# Mutating a minibinder against a Clp R domain-containing protein

The target was a Clp R domain-containing protein from Actinomycetota.

Target sequence: MTTRPAPDTNAAMVLGMAATAMPFARSPEDQAERWLRILRLHGDAGTALQALGVSEAPLEDAQNGSSAEREPPSFEVAPDVITAVTEDAMELASRRGAPALGTADVLLAVMHVYGSDFDHVLRVHGTDRSEVLERLGVDLAGSPAD

Starting binder sequence: SSLKAEAREALDELSEEFEENGAEKNFKFFRDFAEQILETSDDPELLKKLKQSIQEIREFLEEAKQ

A model of the two together, with the target as the first chain:
């Protein structure tokens, strides 16, 4: 009854890639961008993001805040964001009774942990929180569609 | 197979770069996961995804150097 869902292969890949990439990020927004780039390649999260037209790079003319005149990182970027995302994702999967933690759970957790920073990243990649949530709901309802 | 050998070589090169940058701790989970795949799987699709993931990490590292 009380089981913690283990990450499926795609989720383990995403979490491992993120743990590797986040020390190089200069800000929470930069972290959010890296999460998006990683997530769009894997599992149900990747399928959903690509169906919404999320490309590898942000829309060039949408925003330049991530690279131009960027604020320096706060004195210390939160080093345990991987833990926070993982815990939220495990709770989401557990509440749904899912047999495994999937990349869709990770994406939802990232949206929660990063809040407006991730909302901004979604917008510069041509989508928004509402479209992602709607797509993930369809994907989760149709899971394991495939 | 050559795909597994290619993935192994890519992983070893990336591991070496993270050691040189003092970030081995942050790479450890991914490295251990990748090692397990290389030891236990012959699935060419999974091996291709592993190579792709290694390449993506390399791109993040390269961006940090610029």
């Amino acid at each position: 009854m009380t089981t913690r869902p283990a990450p499926d292969t795609n989720a383990a890949m995403v979490l491992g890639m993120a743990a590797t990439a986040m020390p190089f990020a200069r800000s929470p927004e930069d972290q959010a961008e890296r999460w998006l780039r990683i997530l769009r390649l894997h599992g149900d999260a990747g399928t959903a993001l690509q169906a919404l037209g999320v490309s590898e790079a942000p829309l060039e003319d949408a925003q330049n805040g991530s690279s131009a005149e960027r604020e320096p990182p706060s004195f210390e970027v939160a080093p345990d964001v991987i833990t926070a995302v993982t815990e939220d994702a495990m709770e989401l999967a557990s509440r749904r009774g899912a047999p495994a933690l999937g990349t869709a759970d990770v994406l939802l957790a990232v949206m929660h942990v990063y809040g407006s920073d991730f909302d901004h990243v979604l917008r510069v990649h041509g989508t928004d929180r509402s479209e992602v949530l709607e797509r993930l709901g369809v994907d989760l309802a149709g899971s394991p569609a495939d | 197979s050559s795909l597994k050998a290619e993935a192994r070589e890519a992983l070893d090169e990336l591991s070496e770069e993270f050691e040189e940058n003092g970030a081995e701790k942050n790479f450890k989970f991914f490295r251990d996961f990748a090692e397990q795949i290389l030891e236990t799987s012959d699935d060419p699709e999974l091996l291709k995804k592993l190579k792709q993931s290694i390449q993506e990490i390399r791109e993040f590292l390269e961006e940090a150097k610029q």

Every structure and every effect on binding described here came from computation rather than experiment.

## Round 1

The binder mutations Phe27→Leu in helix 2 and Leu50→Tyr in helix 3 were together expected to hurt binding severely. Originally, Phe27 only grazed the target's Thr20, and Leu50 its Met13. The variant could not be placed reliably on the target, so there were no new contacts to explain the loss or single out either mutation. The starting design remained the incumbent.

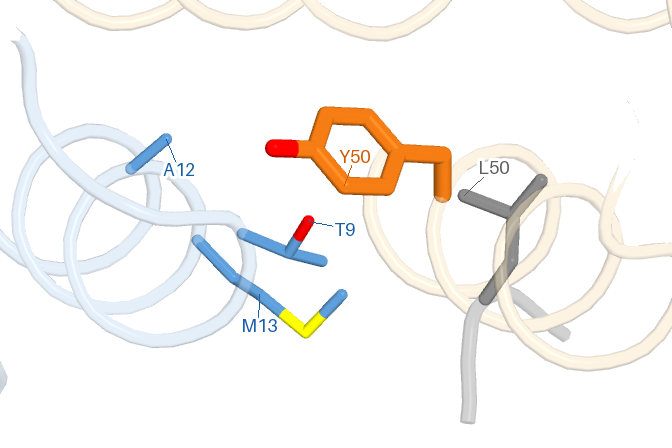
Leu50→Tyr is shown with the old side chain in gray, the new one in orange, and target residues Thr9, Ala12 and Met13 in blue. Here and below, any dashes link polar atoms that lie close in one sampled model; some don't hold up in repeat predictions, and the text doesn't count them.

## Round 2

On its own, Phe27→Ser was also expected to hurt greatly, and it was discarded. Again, no dependable model of the complex emerged. The faint contact between Phe27 and target Thr20 hardly accounted for so large an effect. A bulky nonpolar side chain here may have supported the binder's own fold in a way that a small, polar serine could not.

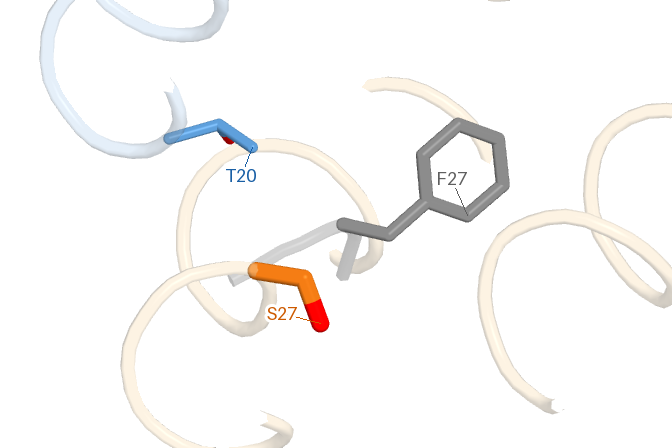
Phe27→Ser is shown beside target Thr20.

## Round 3

Asn26→Gln, in helix 2, was expected to help substantially. Asn26 had hydrogen-bonded through its backbone to target Thr20 and rested against target Pro23. Glutamine kept both interactions, added a hydrogen bond to the backbone of Thr20, and reached target Phe24. Its extra methylene probably brought the amide within bonding distance while supplying more surface for packing. This variant became the incumbent.

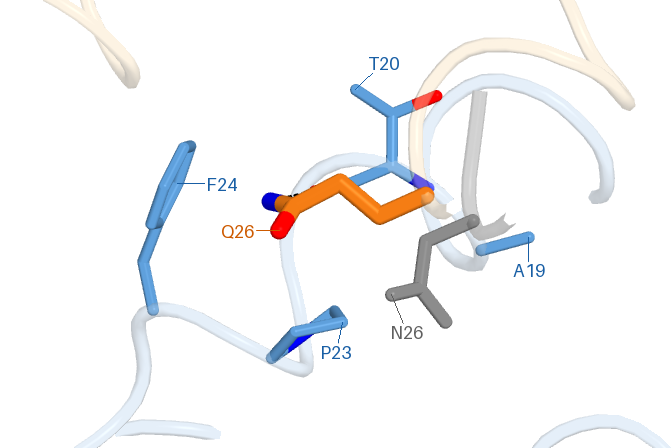
Asn26→Gln is shown with target Ala19, Thr20, Pro23 and Phe24.

## Round 4

Phe29→Val in helix 2 came with Lys49→Pro in helix 3, and the pair was expected to help. Valine largely withdrew from target Gly16, which the phenylalanine had covered. At position 49, a hydrogen bond to the backbone of target Leu41 gave way to packing against target Met13.

Proline often strains a helix, but its nonpolar ring may have suited the methionine. Although the share of each mutation was unknown, both were carried forward.

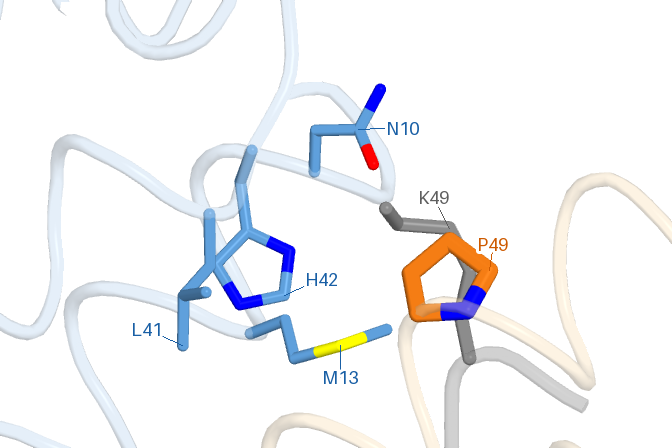
Lys49→Pro is shown among target Asn10, Met13, Leu41 and His42.

## Round 5

Combining Phe30→Met in helix 2 with Phe60→Leu in helix 3 was expected to hurt badly. Met30 retained the contacts with target Gly16 and Met17 and added Met13, which binder Pro49 no longer touched. Phe60 had lain against the target's Ala21, Arg34, Arg37 and Ile38; leucine kept the arginines and reached Phe24 but lost Ala21 and Ile38.

Poorer filling of that site was a plausible cause, though the mutations were not separated. A new salt bridge from binder Glu56 to target Arg40 did not compensate, and the incumbent stood.

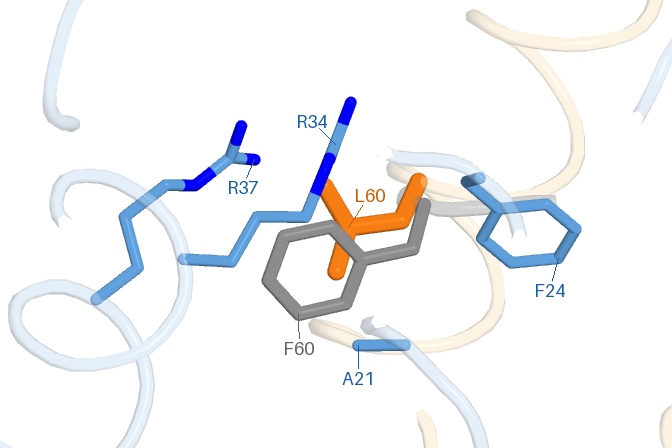
Phe60→Leu is shown with target Ala21, Phe24, Arg34 and Arg37, the old binder superimposed on the new pose.

## Round 6

Ser53→Thr and Glu63→Asn, both in helix 3, were expected to hurt severely and were not kept. Ser53 had nestled against target Met13 and Met17 while hydrogen-bonding to His42, and Glu63 had formed a salt bridge with target Arg37.

The variant had no trustworthy bound arrangement. Neutral asparagine could not preserve an ion pair, and threonine's extra methyl may have crowded the methionines, so either change could have been responsible.

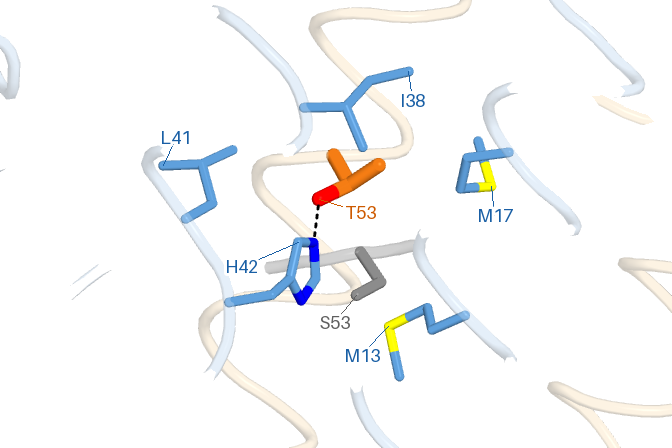
Ser53→Thr is shown with target Met13, Met17, Ile38, Leu41 and His42.

## Round 7

Val29→Gln together with Ser53→Lys was expected to hurt greatly, leaving the incumbent in place. Val29 had only skimmed target Gly16, whereas Ser53 sat against the target's Met13, Met17 and His42. A long, charged lysine would plausibly fit poorly in that largely nonpolar space. However, the variant's position on the target was uncertain, and a contribution from Gln29 could not be excluded.

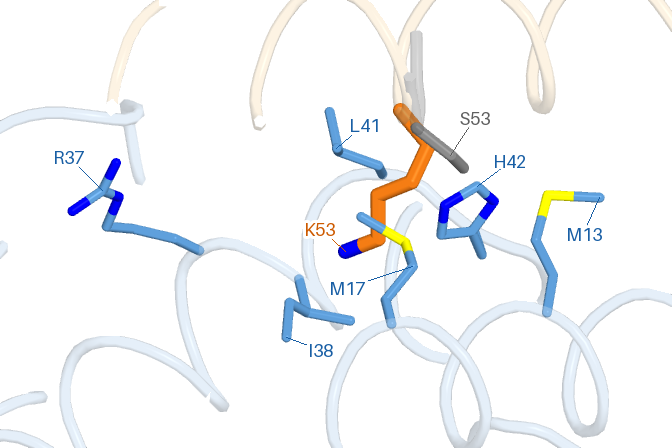
Ser53→Lys is shown near target Met13, Met17, Leu41 and His42, the variant superimposed on the earlier design's pose.

## Round 8

The single mutation Leu61→Asn, late in helix 3, was expected to hurt badly. Leucine had packed against target Phe24, but asparagine scarcely reached the ring. Elsewhere, binder Ile57 gained contact with target Thr20, while Gln26 lost the interactions it had added in round 3 and Pro49 left target Met13.

A polar amide was probably a poor partner for Phe24, and losing that hydrophobic contact may have shifted the whole binder. Leu61 was retained.

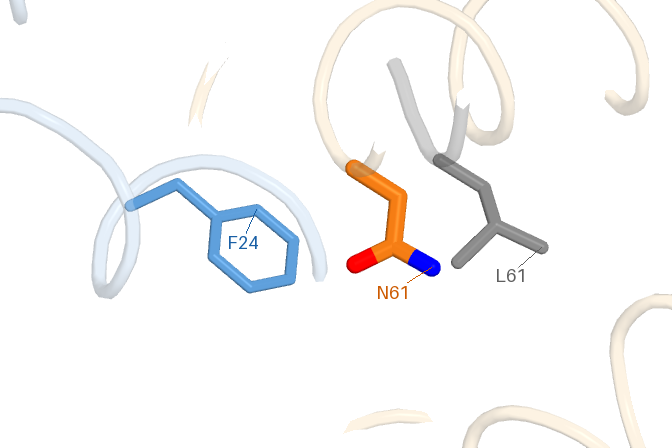
Leu61→Asn is shown beside target Phe24.

## Round 9

Gln26→Ile was expected to hurt by a wide margin. Isoleucine kept the hydrogen bond made by its own backbone, still packed against target Pro23 and Phe24, and even reached target Phe75. Its hydrocarbon side chain, however, could not bond to the backbone of target Thr20.

Other contacts appeared, including a salt bridge from binder Glu56 to target Arg40, while Pro49 lost target Met13. The result suggested that a well-placed hydrogen bond mattered more here than extra nonpolar surface. The incumbent kept Gln26.

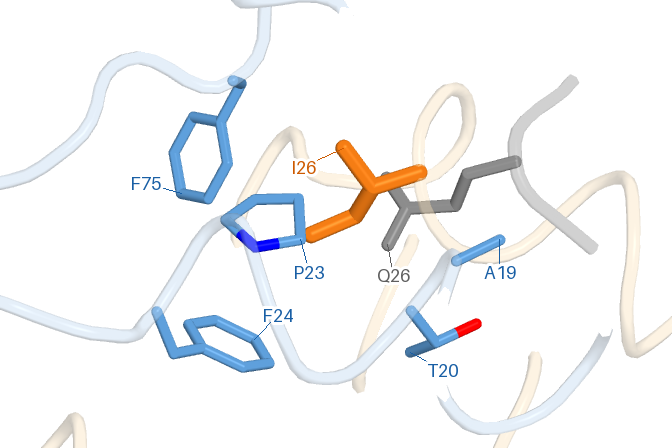
Gln26→Ile is shown with target Ala19, Thr20, Pro23, Phe24 and Phe75.

## Round 10

Made together in helix 3, Pro49→Ser and Gln52→Ile were expected to help. Ser49 exchanged proline's contact with target Met13 for a hydrogen bond to target His42, and binder Leu50 now settled against Met13. Ile52 packed against target Leu41, which glutamine had merely brushed.

Each new side chain matched its partner, hydroxyl to histidine and hydrocarbon to leucine, and removing proline may also have relaxed the helix. Neither mutation was tested alone, and both entered the incumbent.

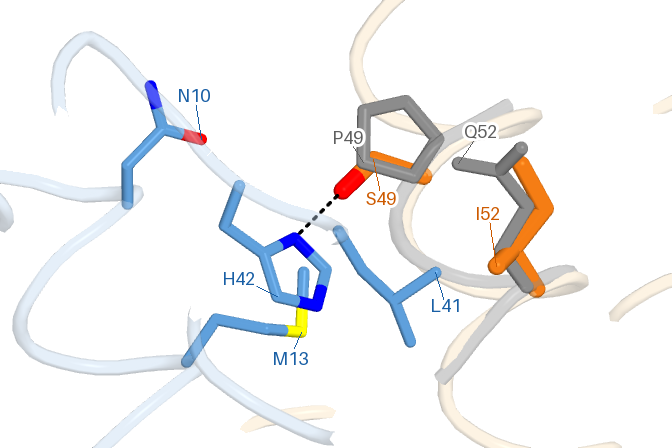
Pro49→Ser and Gln52→Ile are shown with target Asn10, Met13, Leu41 and His42.

## Round 11

Phe60→Tyr and Leu61→Trp, at neighboring positions, were expected to hurt severely and were dropped. Tyr60 kept all of phenylalanine's partners, added target Phe24, and hydrogen-bonded to the backbone of target Arg34. Trp61 still lay against Phe24.

These contacts did not explain the loss. Crowding by the larger side chains, or the cost of burying a hydroxyl, might have outweighed the apparent gains.

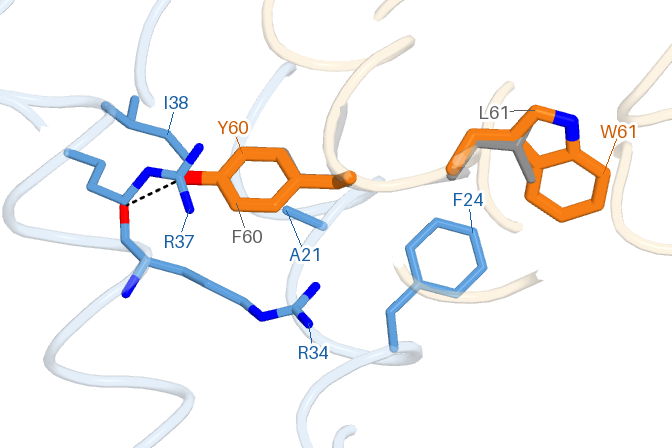
Phe60→Tyr and Leu61→Trp are shown with target Ala21, Phe24, Arg34, Arg37 and Ile38.

## Round 12

In helix 2, Phe30→Val with Phe33→Glu was expected to hurt greatly. Val30 still touched target Gly16 and Met17, but Glu33 kept only Ala12 of the target's Ala12–Met13 patch. Binder Ser49 also lost its bond to target His42, and Leu50 its packing against Met13.

The aromatic rings probably covered this nonpolar stretch better than a small valine and a charged glutamate could. New contacts from binder Val29 and Ile37 did not make up the difference, and the incumbent was unchanged.

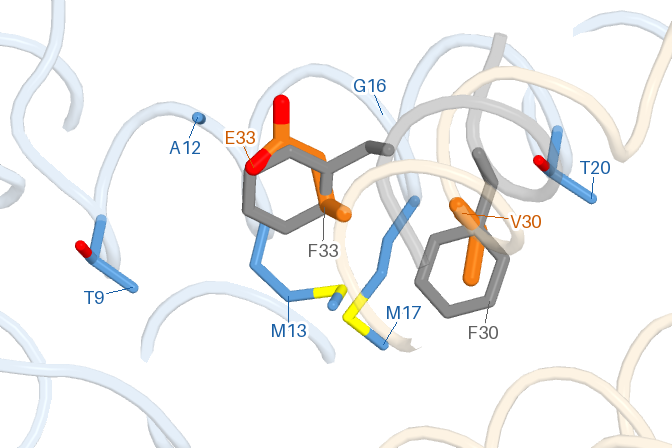
Phe30→Val and Phe33→Glu are shown with target Ala12, Met13, Gly16 and Met17.

## Round 13

The pairing of Gln26→Ser with Ile57→Val was expected to hurt, and neither was adopted. Ser26 made the same contacts as the original asparagine, lacking glutamine's bond to the backbone of target Thr20 and its reach to Phe24. In helix 3, Val57 kept target Met17 and added Thr20. The shortened side chain at position 26 was thus the likelier cause, in line with round 3, although it was not isolated.

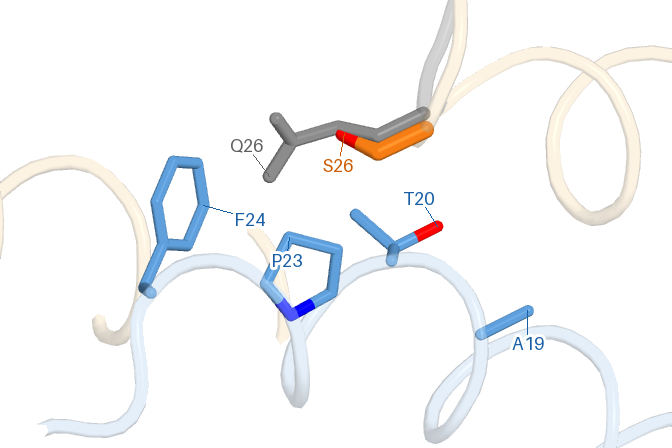
Gln26→Ser is shown with target Ala19, Thr20, Pro23 and Phe24.

## Round 14

Leu50→Met was expected to leave binding essentially unchanged. Methionine made only glancing contact with target Met13, where leucine had packed, but binder Phe30 now touched that residue. One nonpolar contact may simply have replaced another. With no clear gain, the incumbent kept Leu50.

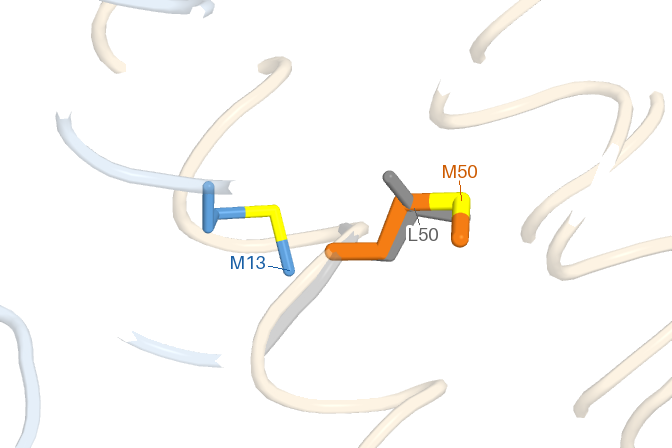
Leu50→Met is shown beside target Met13.

## Round 15

Introducing Phe30→Trp and Ala64→Leu together was expected to hurt badly. Phe30 had fitted against target Gly16 and Met17, and Ala64, near the end of helix 3, against target Phe24. No reliable complex was obtained for the variant. Both mutations added bulk where the surfaces already met, so either might have pushed them apart. The incumbent stood.

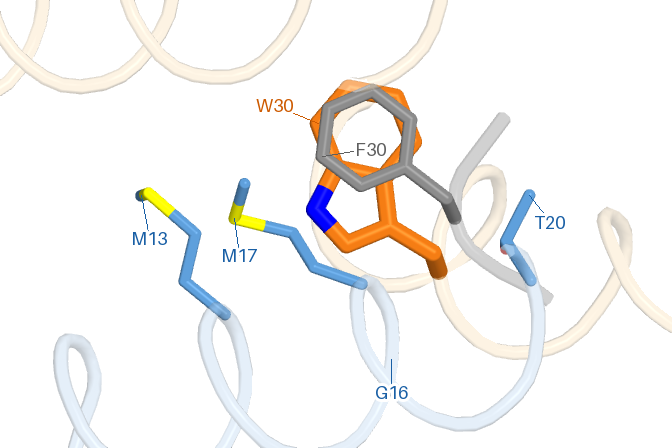
Phe30→Trp is shown with target Met13, Gly16, Met17 and Thr20.

## Round 16

Phe27→Met was expected neither to help nor to hurt appreciably, and Phe27 stayed. Like phenylalanine, methionine only grazed target Thr20. Binder Gln26 traded the hydrogen bond from its own backbone for packing against Thr20, and Phe60 gained target Phe24. Set beside the serine of round 2, this suggested that position 27 needed a sizable nonpolar side chain, though not necessarily a ring.

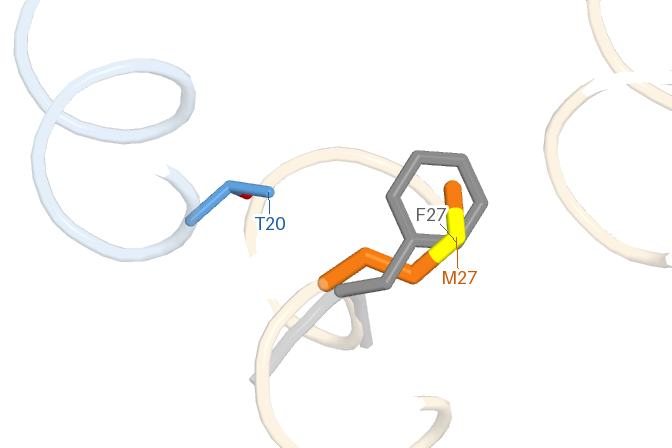
Phe27→Met is shown beside target Thr20.

## Round 17

With Leu61→Val, little change in binding was expected. Valine still packed against target Phe24, which binder Phe60 now also touched, and Gln26 gained packing against target Thr20. The contrast with asparagine in round 8 implied that nonpolar character mattered more here than leucine's exact shape. The incumbent was retained.

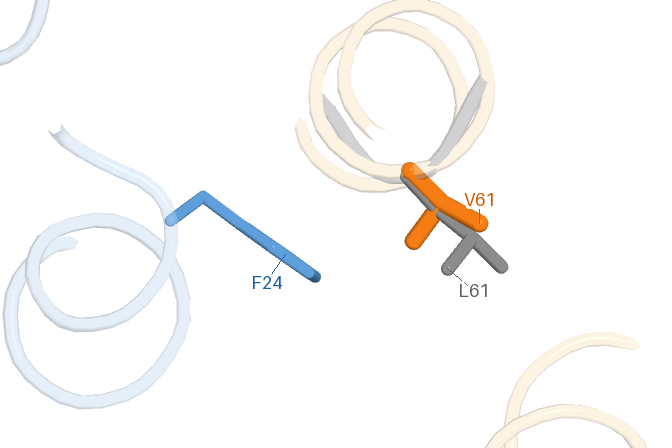
Leu61→Val is shown beside target Phe24.

## The final design

The best design was the incumbent from round 10, carrying Asn26→Gln, Phe29→Val, Lys49→Ser (by way of proline) and Gln52→Ile. It was predicted to bind far better than the starting design, and its interface was modelled with confidence.

Final binder sequence: SSLKAEAREALDELSEEFEENGAEKQFKVFRDFAEQILETSDDPELLKSLKISIQEIREFLEEAKQ

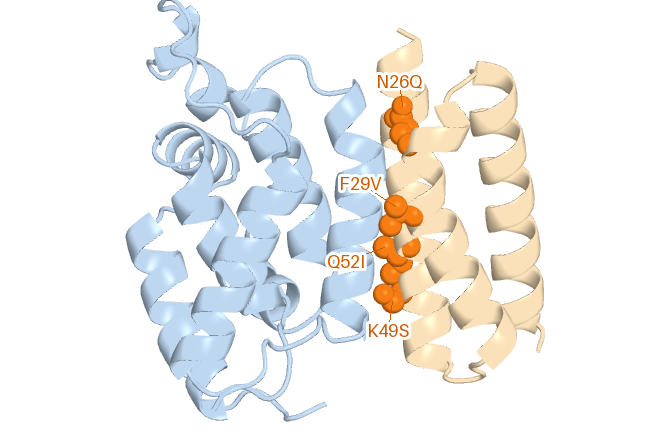
The final complex is shown with the target in pale blue, the binder in pale orange, and side chains that differ from the start as orange spheres.

## What this target wants from a binder

In binder helix 2, the predictions most clearly favored glutamine at position 26, apparently because it could both bond to the backbone of target Thr20 and reach Phe24. They also favored keeping Phe30 and Phe33 over the target's Ala12, Met13, Gly16 and Met17, although these were changed only in paired mutations.

In helix 3, the favored design placed serines at 49 and 53 beside target His42, Ile52 against target Leu41, and Phe60 among target Ala21, Arg34, Arg37 and Ile38. Binder Glu56 and Glu63 formed salt bridges with Arg37. This pattern rested on modelled contacts and paired mutations, whereas single mutations supported leucine or valine at 61, facing target Phe24, and leucine or methionine at 50.

The predictions argued directly against losing the side-chain hydrogen bond at binder position 26 and against small polar residues at 27 or 61. More tentatively, they disfavored enlarging Ser53 or Ala64, placing a charge at 33, removing the charge at 63, and replacing Phe30 or Phe60 with either smaller or larger side chains.